Tuning a Minibinder Against a RelE/ParE Family Toxin

The starting design is a 71-residue minibinder that lays two helices against its target, a type II toxin-antitoxin system RelE/ParE family toxin from Cyanophyceae. All structures and binding effects described here are inferred by computation, and none is measured.

Target sequence: MKYVFHPEALTEYAEAVQYYTGQRVEIAQAFINAIEDTVYRIRESPTRYAVIDDDVRRCMARKFPYGILYTIEQDYILILAVMHCSREPGYWKSRK

Starting design: PPPPREEKIELLAKLARLLYYIFFNSRYQEERLRRRTGRDADSFTARIERIIRILAATIIEVLRQLEREPP

The predicted pose of the binder on its target:
Amino acid sequence: MKYVFHPEALTEYAEAVQYYTGQRVEIAQAFINAIEDTVYRIRESPTRYAVIDDDVRRCMARKFPYGILYTIEQDYILILAVMHCSREPGYWKSRK
Amino acid sequence: PPPPREEKIELLAKLARLLYYIFFNSRYQEERLRRRTGRDADSFTARIERIIRILAATIIEVLRQLEREPP
Repeated sequence: MKYVFHPEALTEYAEAVQYYTGQRVEIAQAFINAIEDTVYRIRESPTRYAVIDDDVRRCMARKFPYGILYTIEQDYILILAVMHCSREPGYWKSRK
Repeated sequence: PPPPREEKIELLAKLARLLYYIFFNSRYQEERLRRRTGRDADSFTARIERIIRILAATIIEVLRQLEREPP
């Protein structure tokens, strides 16, 4: 199934990659791999992960404190957020 | 121990692929989001430009590290 990132989700992803690159390059690489794995798992079984609010679902990244929030649209998956677990619940609702 | 040079090159490749994704998917994203954010069409472009600046700054940082590490 195709997927698209919301621009604000891409911003969060890019900011996280920049953050981890500033710490250690191998951590940044592991983070990208973890996000790619999480997107792969969502694309493989879009309905497997629990609905957390309305029609929004969350799949947790492995080894990093991030969740990917997404919706299943008619012919694609919309990634609404690359959300750090410390963020305020529901901040992403305007992106729907 | 410091990361090997190969991991920095691999990160650069992943960053380049992410930039490629942004450039080629931005038209699809713009059409998808335009109907929901009518007066925010200019903000969509501004957000894409910001993302590109973030990734470019990250690429430059990795390149600077590689310059300090001869092959």

The binder's first helix runs from the target's helical residues V25, Q29 and I32 across to the strand holding V4 and F5, and ends near E73 and Y76. Its second helix follows the target from P7 to T21. Each candidate makes a few changes to the parent, the best design so far, and is compared with it. Changes always refer to binder residues.

Does the variant with K14→Q and F44→I lose affinity for the target? Prediction: yes, affinity is lost. Glutamine keeps the lysine's contact with target I32 and hydrogen bond to N33, but gives up Q29 and, being uncharged, the salt bridge to E36. On the second helix, isoleucine only grazes target P7, where the phenylalanine ring rests. Either change could be responsible.

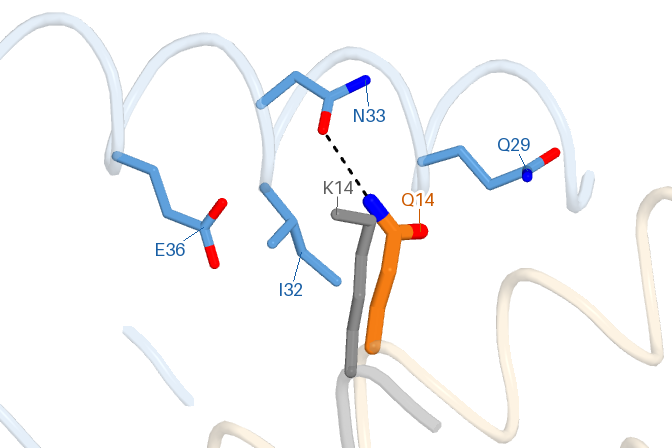
K14→Q near target Q29, I32, N33 and E36, with the old side chain gray, the new one orange and the target's residues blue. In every panel, a dashed line is a polar contact in that particular model; only those that persist from model to model count as bonds in the text.

Do K8→M and T58→S enhance affinity over the parent? Prediction: no, it is greatly diminished. In the parent, K8 lies against target V25 and T58 against target T21. Serine lacks threonine's methyl group, which may matter there, but the candidate cannot be placed reliably on the target, so its contacts are unknown.

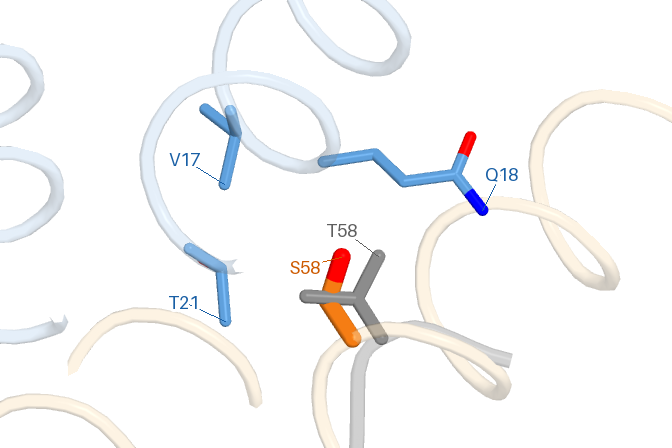
T58→S near target V17, Q18 and T21.

Would L11→I and Y28→R leave the binder binding any differently? Prediction: yes, far more weakly, with no trustworthy bound structure. The parent's L11 nestles against target V25 and A28, and its Y28 covers target V4. Isoleucine branches closer to the backbone and arginine puts a charge by a nonpolar side chain, so either might spoil the fit.

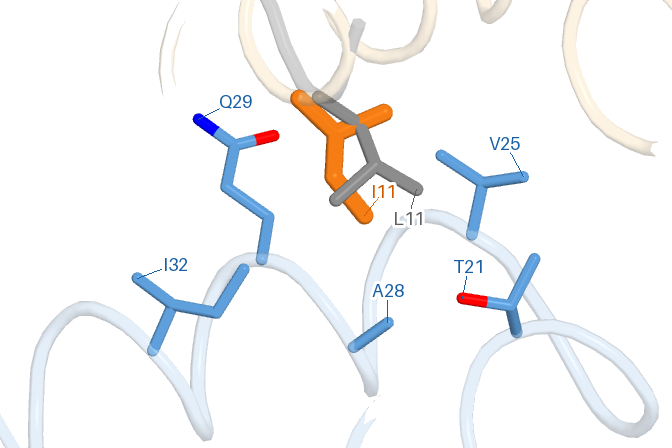
L11→I near target V25, A28, Q29 and I32.

If the binder carried E10→F, L55→M and Q65→I, would binding get stronger? Prediction: no, it would weaken sharply. Phenylalanine cannot make E10's hydrogen bond to target Q29. The other changes replace L55, which meets target A14, and Q65, on the fringe near target T21 and V25. The binding arrangement becomes too uncertain to single out a cause.

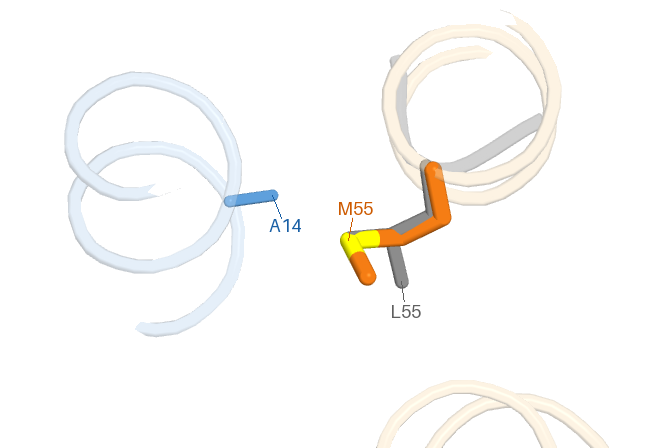
L55→M near target A14.

Would Y21→K and T58→H make the binder better? Prediction: probably not; it looks much worse, and its placement is unresolved. The parent's Y21 rests on target F5 and L10 and hydrogen-bonds to the F5 backbone. Lysine is plausibly a poor match for that nonpolar patch, while histidine may crowd target T21.

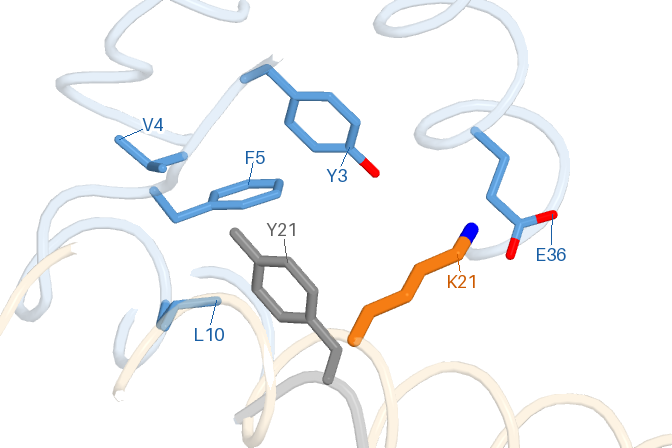
Y21→K near target Y3, V4, F5 and L10.

Suppose someone swapped in R47→E and R50→T. Would that be an upgrade for binding? Prediction: yes, an upgrade. The arginines' salt bridges to target E8 and E15 both disappear. E47 still touches target P7 but sits near the like-charged E8, and T50 only brushes target T11. These local contacts do not explain the gain.

The benefit may arise on the first helix, where binder R32 gains a backbone hydrogen bond with target Y76, and binder R36 trades target K96 for T71 and a salt bridge to D55. This candidate becomes the parent.

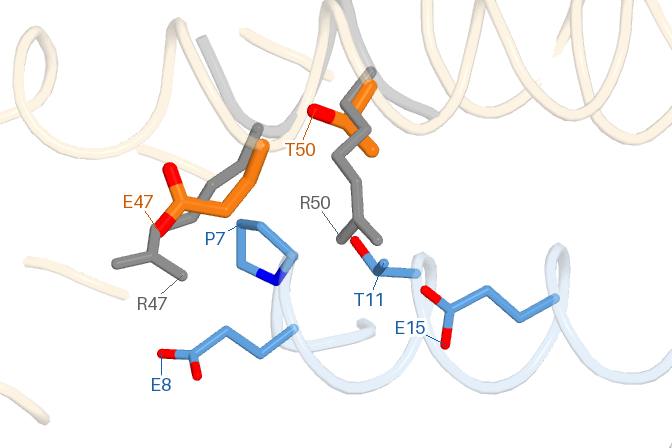
R47→E and R50→T near target P7, E8, T11 and E15.

Does the variant with I22→M and A57→L lose affinity? Prediction: no, affinity is preserved. The longer methionine settles against target L10, which isoleucine hardly reaches, while leucine stays as peripheral to target Q18 as alanine is. The added contact brings no clear benefit, and the parent stays.

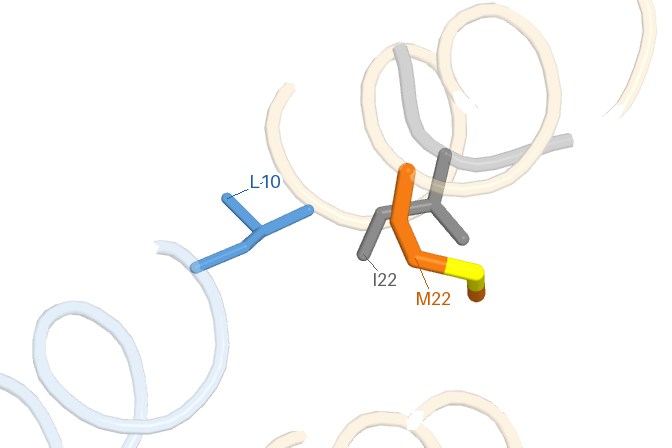
I22→M near target L10.

Do K14→E, Y21→V and I54→F enhance affinity over the parent? Prediction: no, it is severely diminished, and no dependable complex emerges. Glutamate would face target E36 with a like charge, valine removes the ring beside target F5, and phenylalanine adds bulk where I54 fits against target A14, E15 and Q18. Any of these could contribute.

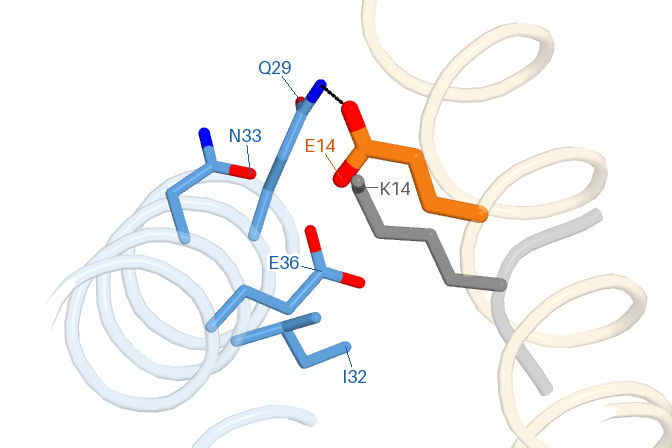
K14→E near target Q29, I32, N33 and E36.

Would K14→T and F44→D leave the binder binding any differently? Prediction: no, essentially no differently. Threonine keeps target I32 and hydrogen-bonds to Q29, giving up the links to N33 and E36. Aspartate loses most of the ring's contact with target H6 and P7.

Binder R17 now pairs with target E36 and binder E47 hydrogen-bonds to target T11. These may offset the losses, which include binder Y21's hold on target F5 and L10. The parent stays, but neither K14's salt bridge nor F44's ring seems essential.

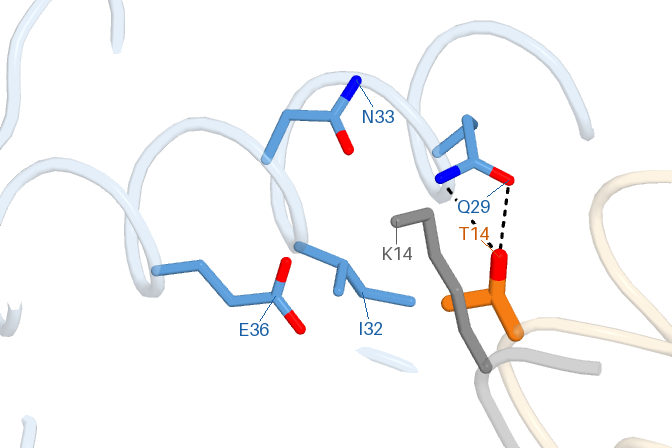
K14→T near target Q29, I32, N33 and E36.

If the binder carried L11→V and K14→Y, would binding get stronger? Prediction: no, it would weaken instead. Valine keeps target V25 and Q29 but falls short of T21 and A28, which leucine reaches in this parent. Tyrosine hydrogen-bonds to target Y13 and E36 and touches I32, though the salt bridge goes. Both substitutes for L11 appear in poorer candidates, hinting that leucine's shape matters.

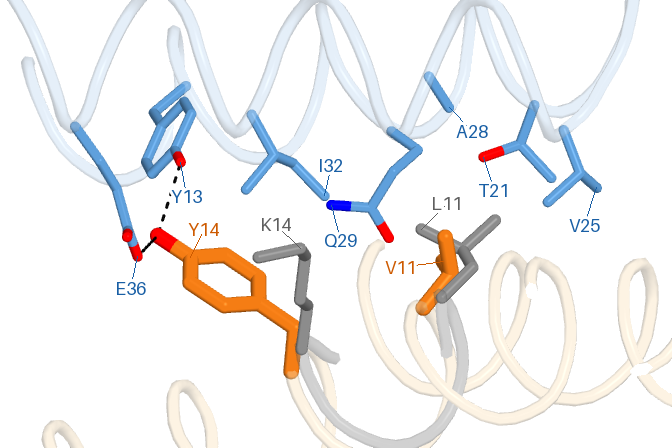
K14→Y and L11→V near target Y13, V25, A28, Q29, I32 and E36.

Would R32→E and I54→L make the binder better? Prediction: probably not; it looks worse. Glutamate hydrogen-bonds to target Y76 but loses the contact with V4 and the salt bridge to D75. Leucine retains target A14 and E15 but lets go of Q18. Binder R36 also leaves target D55 and T71. Another acid near this acidic patch may be unwelcome, though the leucine could share the blame.

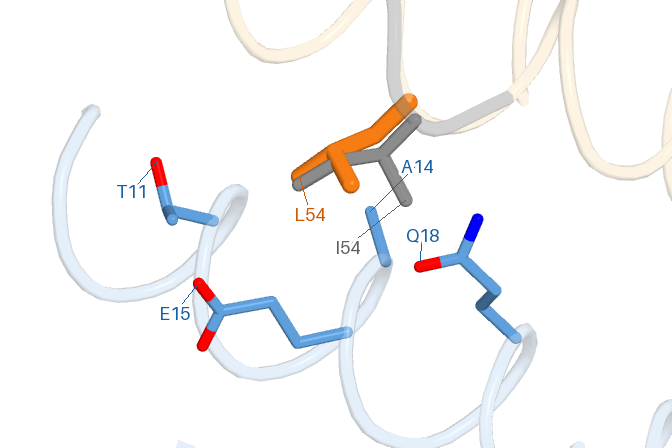
I54→L near target T11, A14, E15 and Q18.

Suppose someone swapped in E7→H, L18→F and T37→H. Would that be an upgrade? Prediction: no, a downgrade. H7 removes a like-charge pairing with target E26 and hydrogen-bonds to Q29. F18 extends from target Y13 to L10 and A14, and H37 hydrogen-bonds to the backbone of target R95 and K96. These gains leave the decline unexplained, although binder R32 loses its backbone bond with target Y76 and binder R36 slips off target T71.

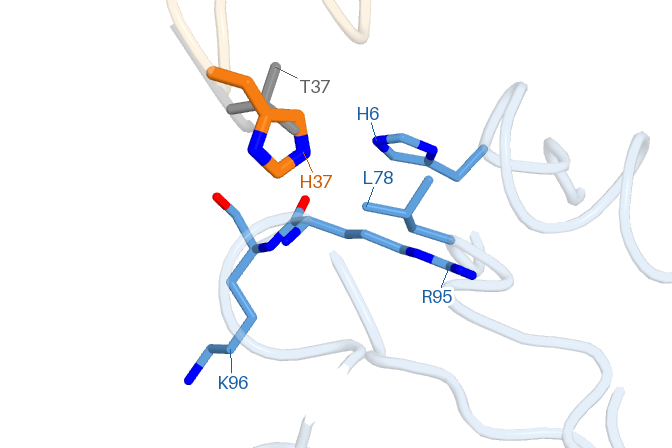
T37→H near target H6, L78, R95 and K96.

Does the variant with K8→T, K14→T and I51→V lose affinity? Prediction: no, it gains affinity. T8 largely withdraws from target V25. T14 again trades the links to target N33 and E36 for a hydrogen bond to Q29, while staying against I32. V51 keeps isoleucine's contacts with target L10 and T11.

Binder I48 now reaches target P7, while binder Y21 loses target L10 and its bond to F5. The smaller side chains may let the helices seat differently, but no single change can take the credit. All three carry forward in the new parent.

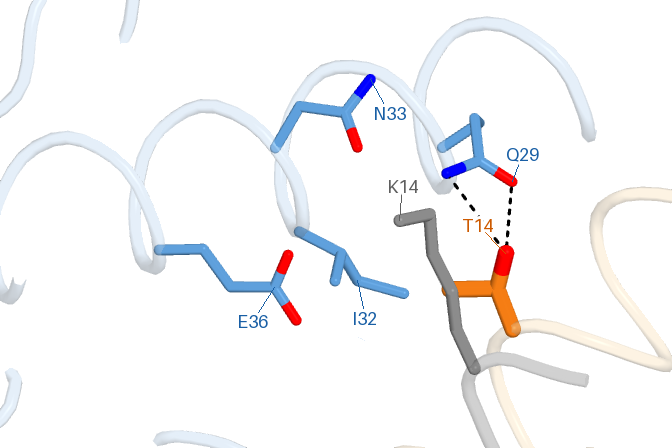
K14→T near target Q29, I32, N33 and E36.

Do R17→A, Q29→I and F44→E enhance affinity over the parent? Prediction: no, it is comparable. Alanine drops R17's salt bridge to target E36. Isoleucine keeps target V4 and adds P7, while glutamate keeps P7 but loses H6. Binder L33 picks up target H6, and binder R36 bonds to the backbone of target R95. Gains and losses may cancel, and the parent stays.

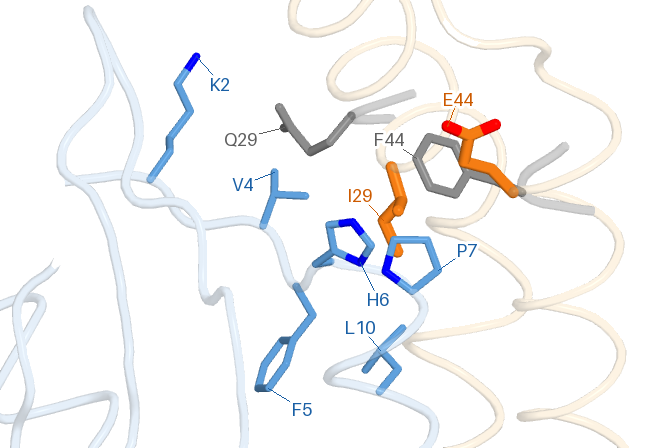
Q29→I and F44→E near target V4, H6 and P7.

Would E7→Q and L55→Y leave the binder binding any differently? Prediction: yes, more strongly. Neutral glutamine removes the like charge beside target E26 and makes little contact itself. Tyrosine lies against target A14, just as leucine does. Binder L18 loses target Y13 and binder I22 loses target L10, so relief of repulsion is a plausible, though unproven, source of the gain. This becomes the parent.

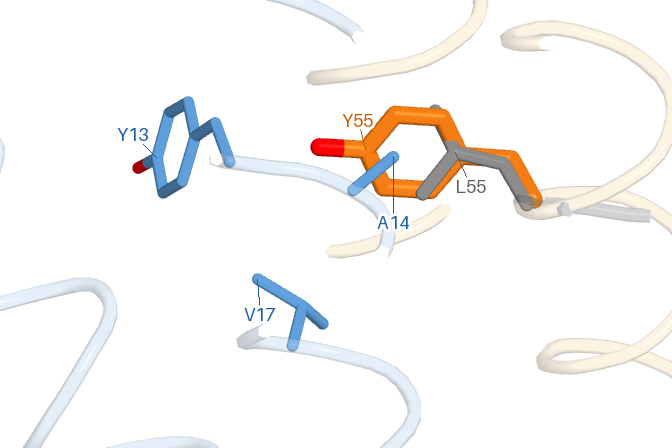
L55→Y near target Y13, A14 and V17.

If the binder carried E10→R and Y55→L, would binding get stronger? Prediction: no, it would stay about the same. Arginine touches target Q29 as glutamate does, and the restored leucine still meets target A14. This suggests the previous gain owes more to Q7 than to Y55, although R10 could be masking a loss. The parent stays.

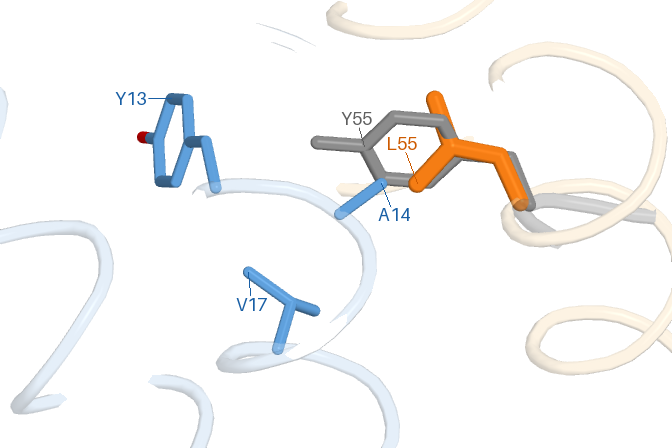
Y55→L near target Y13, A14 and V17.

Would R32→H and R36→D make the binder better? Prediction: probably not; it looks unchanged. Histidine keeps target V4 and Y76, shedding both the salt bridge to D75 and the like charge near K2. Aspartate loses target L78 and K96 and turns the E73 salt bridge into a like-charge pairing, but hydrogen-bonds to Y76. These salt bridges thus seem dispensable, and acids are not always harmful here. The parent stays.

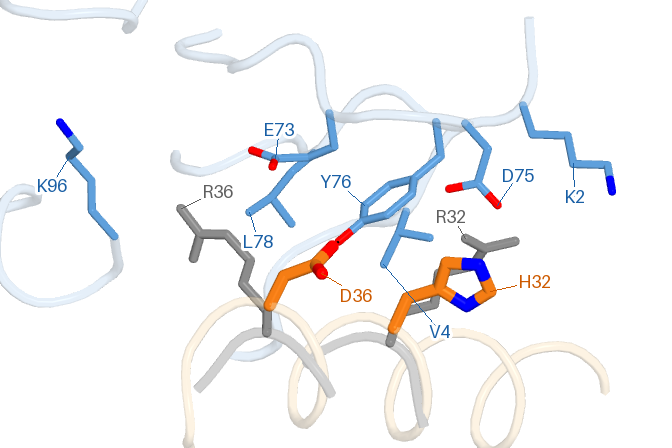
R36→D and R32→H near target V4, E73, D75, Y76 and K96.

The best design overall carries E7→Q, K8→T, K14→T, R47→E, R50→T, I51→V and L55→Y. It is predicted to bind far better than the starting design, with a confidently modelled interface.

Final design: PPPPREQTIELLATLARLLYYIFFNSRYQEERLRRRTGRDADSFTAEIETVIRIYAATIIEVLRQLEREPP

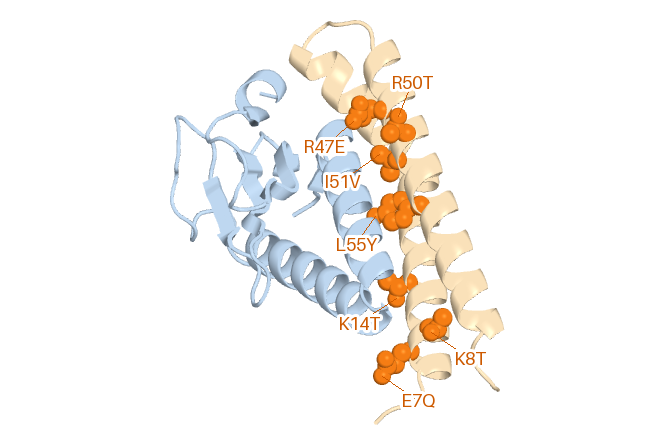
The final complex, with the target pale blue, the binder pale orange and the side chains that differ from the start as orange spheres.

For this target, the predictions favor close-fitting, largely nonpolar contacts along both helices. On the first, they favor leucine at binder position 11 against target V25 and A28, threonine at 14 against Q29 and I32, and tyrosines at 21 and 28 along the strand holding Y3 and V4. A neutral glutamine at 7 suits the neighborhood of target E26. On the second helix, they favor valine at 51 against target L10 and T11, isoleucine at 54 and leucine or tyrosine at 55 around A14, and threonine at 58 against T21.

The predictions argue against replacing binder L11, Y21, I54 or T58, since every candidate that does so fares worse, though always with other changes present. Glutamate at 14 or 32 also looks risky. Binder positions 10, 17, 36 and 44 accept quite different side chains, and the arginines at 47 and 50 are best replaced, here by glutamate and threonine. Salt bridges often prove expendable in these models, and extra bulk or contacts alone do not reliably improve predicted binding.